# Side-chain chemistry of a minibinder against a gamma-butyrobetaine hydroxylase-like domain

A protein surface built from strands and loops, with hydrophobic side chains lying beside carboxylates and hydroxyl groups, poses a mixed chemical problem. A binder must cover the nonpolar atoms while leaving the polar groups with water or another hydrogen-bonding partner. The target here, a bacterial gamma-butyrobetaine hydroxylase-like N-terminal domain-containing protein, presents such a surface to a 92-residue minibinder.

Target sequence: MKSIMLFESELAIDWGANKTTTISYVRLRELCPCAMCSGETDALGNTYGGKKETPKKNLIITQYKGVGHYGLQFFFSDGHKDGIYTFELLKTL

Starting binder sequence: SNMMLRLAADVRMAALQSDKVNLIKAYAIRMAEKEVERMGLSRRNRREGLRLIERIRRALDRAQRASGEEMMRFIDEATDIMRELQRVIENN

All structures and changes in binding described here are computational predictions, not experimental observations.

In the starting design, the binder's first helix lies against target Phe7 and Glu8, and the following loop meets target Ser3 and Met5. The second helix crosses the target's strands, reaching Glu10, Asp14, Thr20 and Thr22 among others. Each variant is made from and compared with the baseline, meaning the best design so far.

## The first helix and the polar contacts of the second

The swap D10E, in the binder's first helix, gives a predicted gain. Binder Asp10 hydrogen-bonds to the backbone of target Glu8, close to that residue's negative charge. Glutamate keeps both the bond and the like-charge proximity, but also packs against target Phe7 and Glu8. Its extra methylene probably supplies the reach for this packing. The variant becomes the baseline.

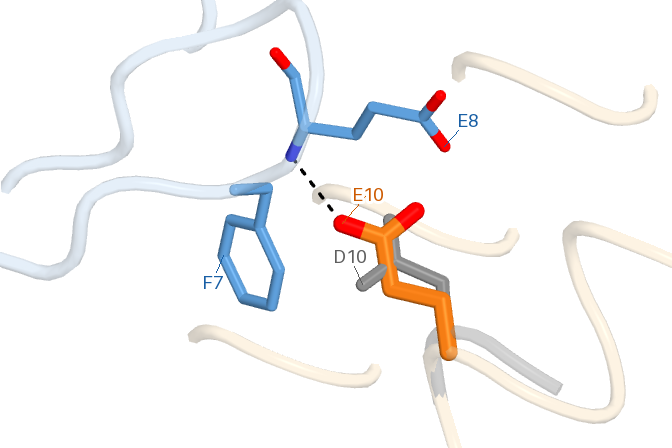
The D10E swap beside target Phe7 and Glu8, with the old side chain in gray, the new one in orange and target residues in blue. Only one of the repeated predictions is pictured each time, with dashes for its possible hydrogen bonds; a bond that most other predictions lack is treated as absent in the text.

With N22Y, in the second helix, predicted affinity is lower. Binder Asn22 hydrogen-bonds to target Asp14, whereas tyrosine rests against target Asp14, Asn18 and Thr20 without that bond. In this background, the broader contact apparently fails to repay the lost polar interaction, and the baseline stands.

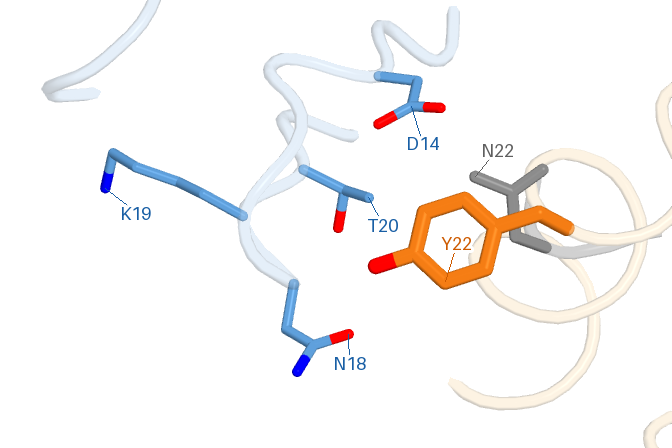
The N22Y swap with target Asp14, Asn18, Lys19 and Thr20.

R30Q, farther along the same helix, is inferior by the score. In the baseline, binder Arg30 packs against target Thr22. Glutamine hydrogen-bonds to target Glu10 and Thr22, while binder Met31 loses contact with target Glu10 and binder Ser18 gains contact with target Met5. Removing a positive charge near an acidic residue may outweigh the new bonds, although the contacts do not settle the cause. Arginine is retained.

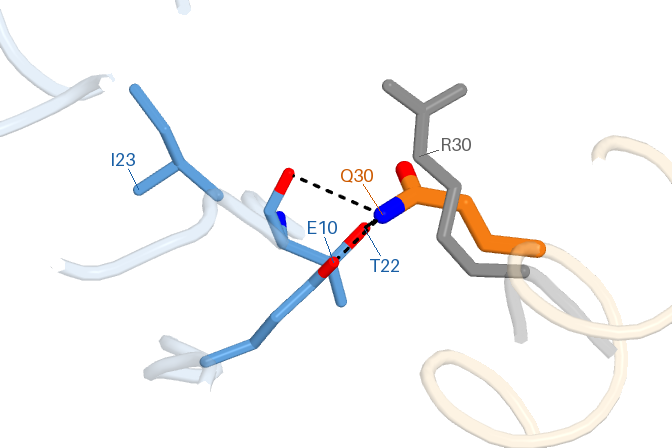
The R30Q swap near target Glu10, Thr22 and Ile23.

## The surface around target Met5 and Phe7

Combining E10I in the first helix with S18W in the loop produces a large predicted loss. In the baseline, binder Glu10 engages target Phe7 and Glu8, and binder Ser18 only grazes target Met5. The variant cannot be placed reliably on the target, so its contacts are unknown. Isoleucine cannot form a side-chain hydrogen bond and tryptophan may crowd the loop, but their effects cannot be separated. Neither swap is kept.

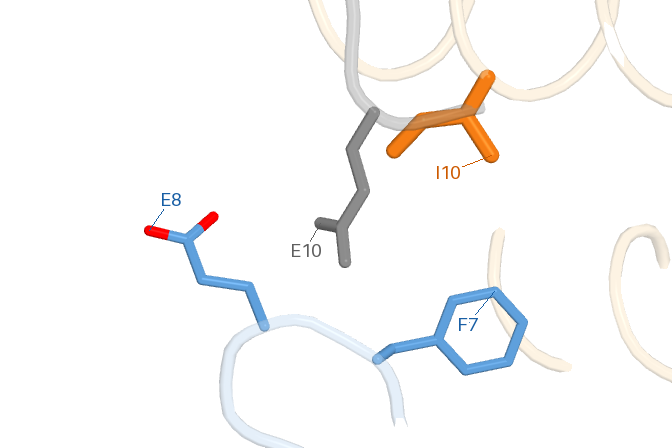
The E10I swap beside target Phe7 and Glu8.

The second-helix pair N22D and L23W is far inferior by the score and is also discarded. Binder Leu23 ordinarily nestles among target Ser3, Ile4, Met5, Ala12, Ile13 and Asp14, next to the bond from binder Asn22 to target Asp14. No dependable arrangement emerges for the variant. Tryptophan may be too large for the space, and aspartate would bring a negative charge toward target Asp14. Either or both could be responsible.

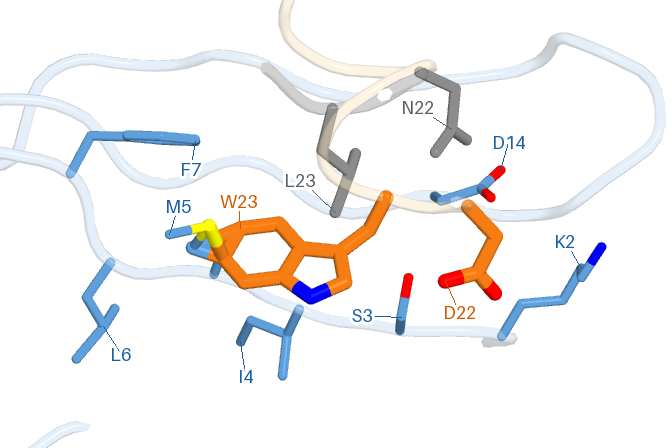
The L23W and N22D swaps with target Lys2 through Phe7 and Asp14.

L23M on its own lowers predicted affinity. Methionine touches the same target strand residues as leucine, but neighboring binder Ile24 loses its contact with target Met5. A flexible, unbranched chain may fill this space less snugly than leucine, even though both are hydrophobic and similar in size. Leucine stays.

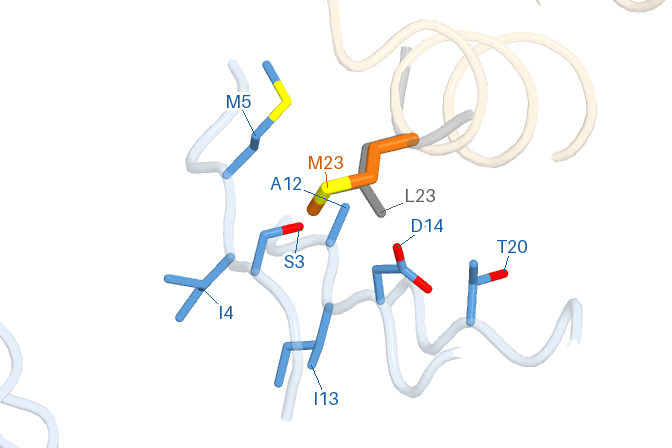
The L23M swap among target Ser3 through Met5, Ala12 through Asp14, and Thr20.

## The patch around target Thr20

A26V, in the second helix, leaves predicted affinity about the same. Binder Ala26 only brushes target Thr20 and Thr22, whereas the larger valine packs against Thr20. Binder Lys20 also gains a hydrogen bond to the backbone of target Ile4. These added contacts bring no clear advantage, and the baseline is unchanged.

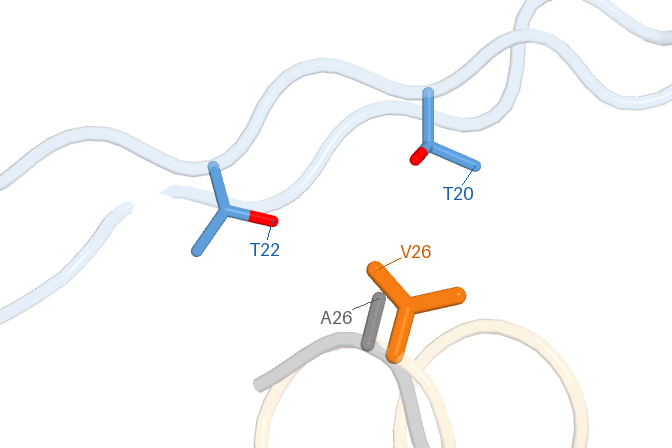
The A26V swap opposite target Thr20 and Thr22.

Made together, N22Y and A26V yield a predicted gain. Binder Tyr22 trades the asparagine's hydrogen bond for packing against target Asp14 and Thr20, and binder Val26 also meets Thr20. Elsewhere, binder Arg30 gains a hydrogen bond to target Thr22, and binder Met31 leaves target Glu10.

Separately, these swaps give a predicted loss and no change, so the benefit belongs to the combination. The positions are about one helical turn apart, and valine may help seat the ring so that both side chains cover target Thr20. The pair joins D10E in the baseline.

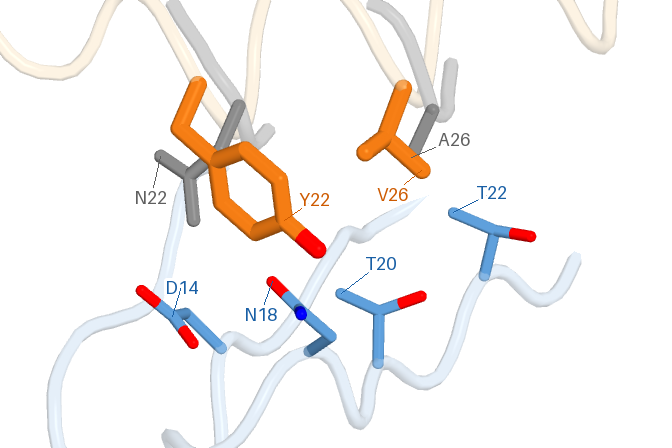
The N22Y and A26V swaps with target Asp14, Asn18, Thr20 and Thr22.

## The target's Phe7 loop and adjoining strands

Predicted affinity falls with E10A in the first helix. Binder Glu10 packs against target Phe7 and Glu8 and bonds to the Glu8 backbone, while alanine makes no persistent contact with the target. Relief from the nearby like charge seems to be worth less than those interactions, so glutamate remains.

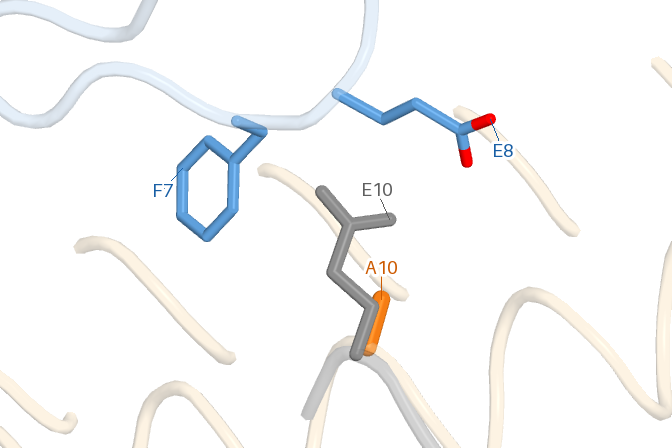
The E10A swap next to target Phe7 and Glu8.

The second-helix variant L23A has far lower predicted affinity and is set aside. Leucine spans the target segments Ser3 to Met5 and Ala12 to Asp14, but with alanine the binder has no well-defined position. A lone methyl group probably leaves unfilled the space that leucine occupies across these strands.

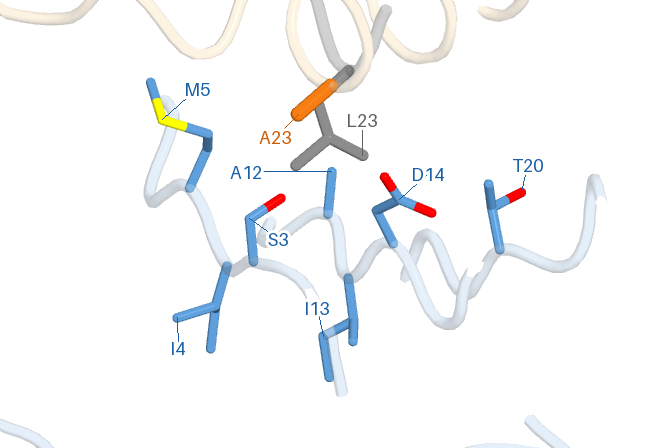
The L23A swap facing target Ser3 through Met5, Ala12 through Asp14, and Thr20.

At the adjacent binder position, I24L is inferior by the score. Both isomers pack against target Met5 and Phe7, so the contacts do not explain the difference. Isoleucine branches closer to the backbone, which may suit the local shape better, and it is retained.

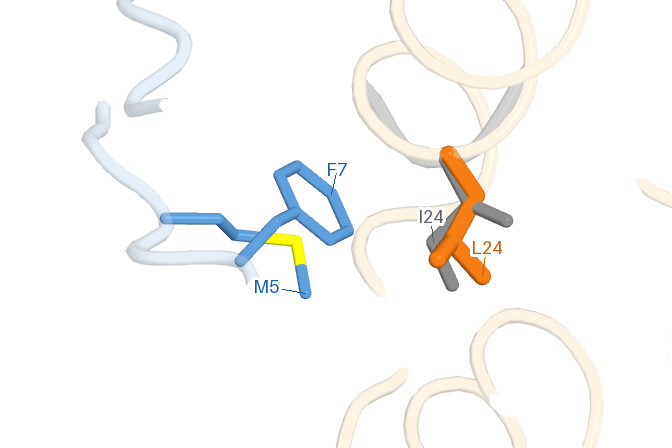
The I24L swap against target Met5 and Phe7.

A large predicted loss follows V26G in the second helix. Valine's packing against target Thr20 disappears, and glycine makes no lasting contact in its place. Binder Leu23 also loses target Ile13, and binder Arg30 loses its hydrogen bond to target Thr22. Glycine both removes the side chain and tends to destabilize helices, which could explain changes a turn away on either side. The baseline keeps valine.

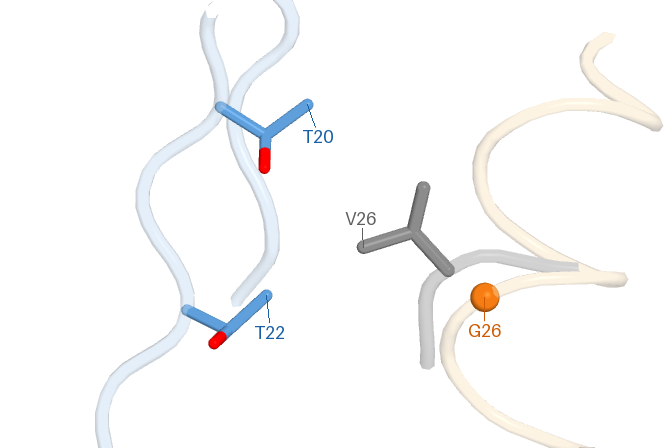
The V26G swap near target Thr20 and Thr22.

## The polar margins at target Ser3 and Glu10

K20N, in the binder's loop, is superior by the score. Lysine lies against target Ser3 and Met5, while asparagine keeps the Met5 contact and hydrogen-bonds to Ser3. A short amide plausibly matches this small polar residue better than a long charged chain does. The predicted gain comes even though binder Arg30 loses a salt bridge to target Glu10, along with its hydrogen bond and packing at target Thr22. This swap is carried into the baseline.

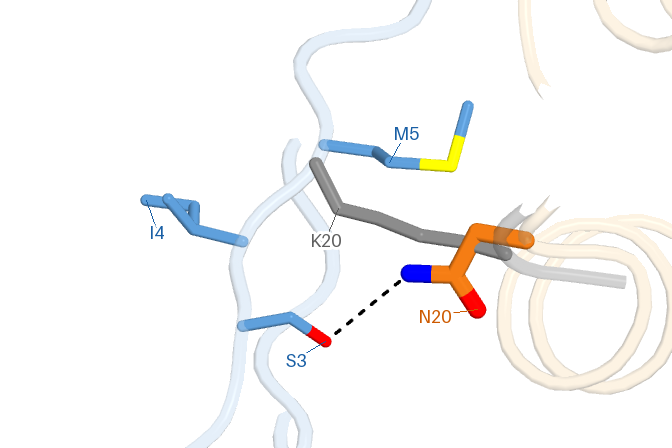
The K20N swap with target Ser3, Ile4 and Met5.

The second-helix swap M31K is about level with the baseline by the score. Methionine's packing against target Glu10 gives way to a salt bridge from lysine, and binder Arg30 regains its contacts with target Thr22. However, binder Lys34 loses its own bridge to target Glu10. One lysine appears simply to replace another as the carboxylate's partner, and the swap is not adopted.

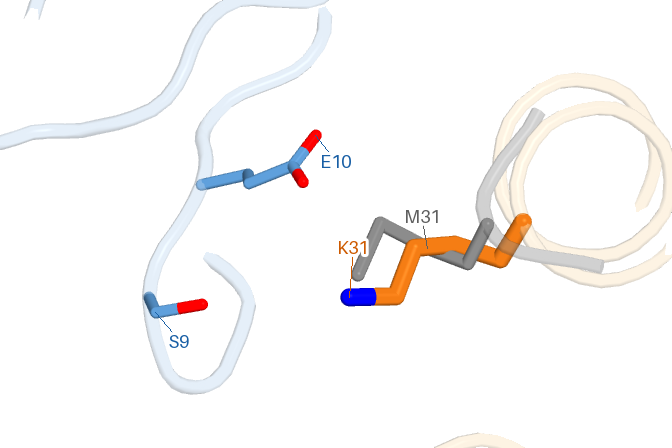
The M31K swap beside target Ser9 and Glu10.

## The strand face and its flanks

L23A, now made in the baseline carrying binder Asn20, again gives a large predicted loss. Here leucine contacts target Ser3, Ile4, Met5, Ala12 and Asp14, and the alanine variant cannot be positioned with confidence. The loop's new hydrogen bond evidently does not compensate for the missing hydrophobic bulk, so leucine is kept.

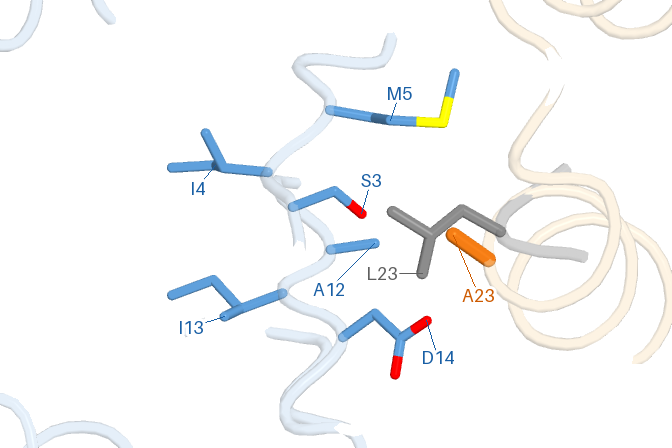
The L23A swap amid target Ser3 through Met5 and Ala12 through Asp14.

With L23H and Y27E together in the second helix, predicted affinity is far lower. In the baseline, binder Leu23 covers the strands and binder Tyr27 lies against target Phe7 and Glu10. The variant's placement is too uncertain to assign contacts. Histidine puts a polar ring in leucine's place, while glutamate removes an aromatic surface and may repel target Glu10. The share due to each swap is unknown, and both are dropped.

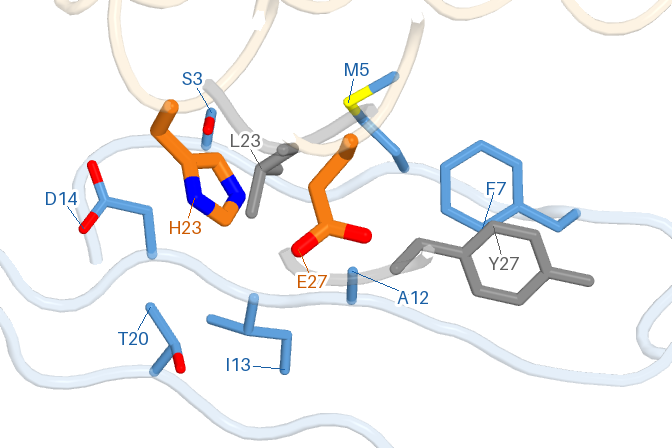
The L23H and Y27E swaps with target Ser3, Met5, Phe7, Ala12 through Asp14, and Thr20.

Pairing A14K in the first helix with Y22L in the second leaves predicted affinity essentially unchanged. Binder Ala14 scarcely reaches target Met5 and Phe7, whereas lysine packs against Phe7 and hydrogen-bonds to the backbone of target Leu6. Binder Leu22 keeps tyrosine's contact with target Thr20 but not with Asp14.

Other contacts shift as well. Binder Arg6 gains a salt bridge to target Glu8, and binder Asn20 gains a hydrogen bond to target Asp14 while leaving Met5. Binder Leu23 exchanges target Ser3 for Thr20, which binder Val26 no longer touches. These changes may offset one another, and neither swap is carried forward.

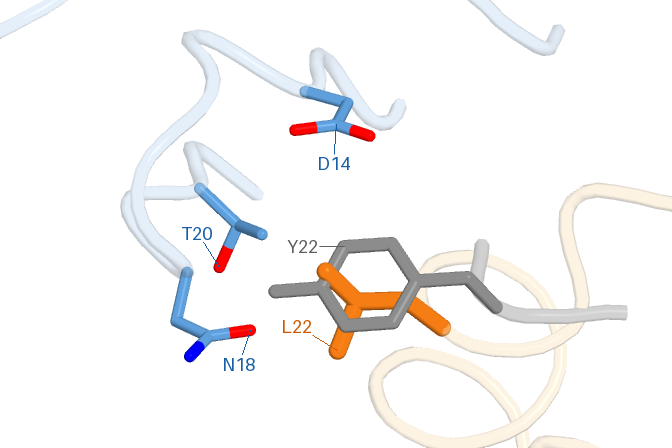
The Y22L swap near target Asp14, Asn18 and Thr20.

## The interface as a whole

The best design overall carries D10E, K20N, N22Y and A26V. Its predicted affinity is far higher than that of the starting design, and its interface is modelled with confidence.

Final binder sequence: SNMMLRLAAEVRMAALQSDNVYLIKVYAIRMAEKEVERMGLSRRNRREGLRLIERIRRALDRAQRASGEEMMRFIDEATDIMRELQRVIENN

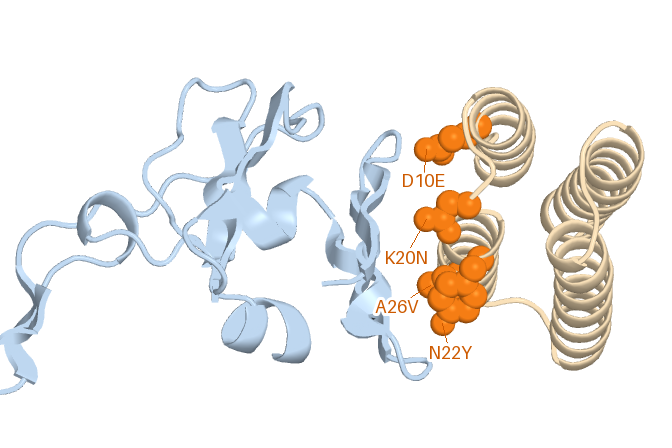
The whole final complex, with the target in pale blue, the binder in pale orange and the side chains that differ from the start as orange spheres.

The predictions favor a closely fitted hydrophobic center on the binder's second helix. Leucine suits position 23, across the target's strands, and isoleucine suits position 24, against target Met5 and Phe7. Even conservative replacements at these positions lower predicted affinity. Binder Tyr22 and Val26 are favored as a pair over target Thr20. Binder Tyr27 covers target Phe7 and Glu10, although no variant isolates its contribution.

At the margins, the predictions favor polar side chains of suitable length: glutamate at binder position 10 to reach target Phe7 and the Glu8 backbone, and asparagine at binder position 20 to bond with target Ser3. Arginine is preferred to glutamine at binder position 30, despite its variable contacts. Binder Lys34 already pairs with target Glu10, and another lysine at position 31 adds no clear predicted benefit.

The clearest changes to avoid are alanine at binder position 23 and glycine at position 26. Bulky or polar rings at position 23 are also suspect, though they appear only alongside other swaps. Additional hydrogen bonds or salt bridges do not by themselves ensure a predicted gain on this surface, so each swap is best judged together with what its neighbors gain or lose.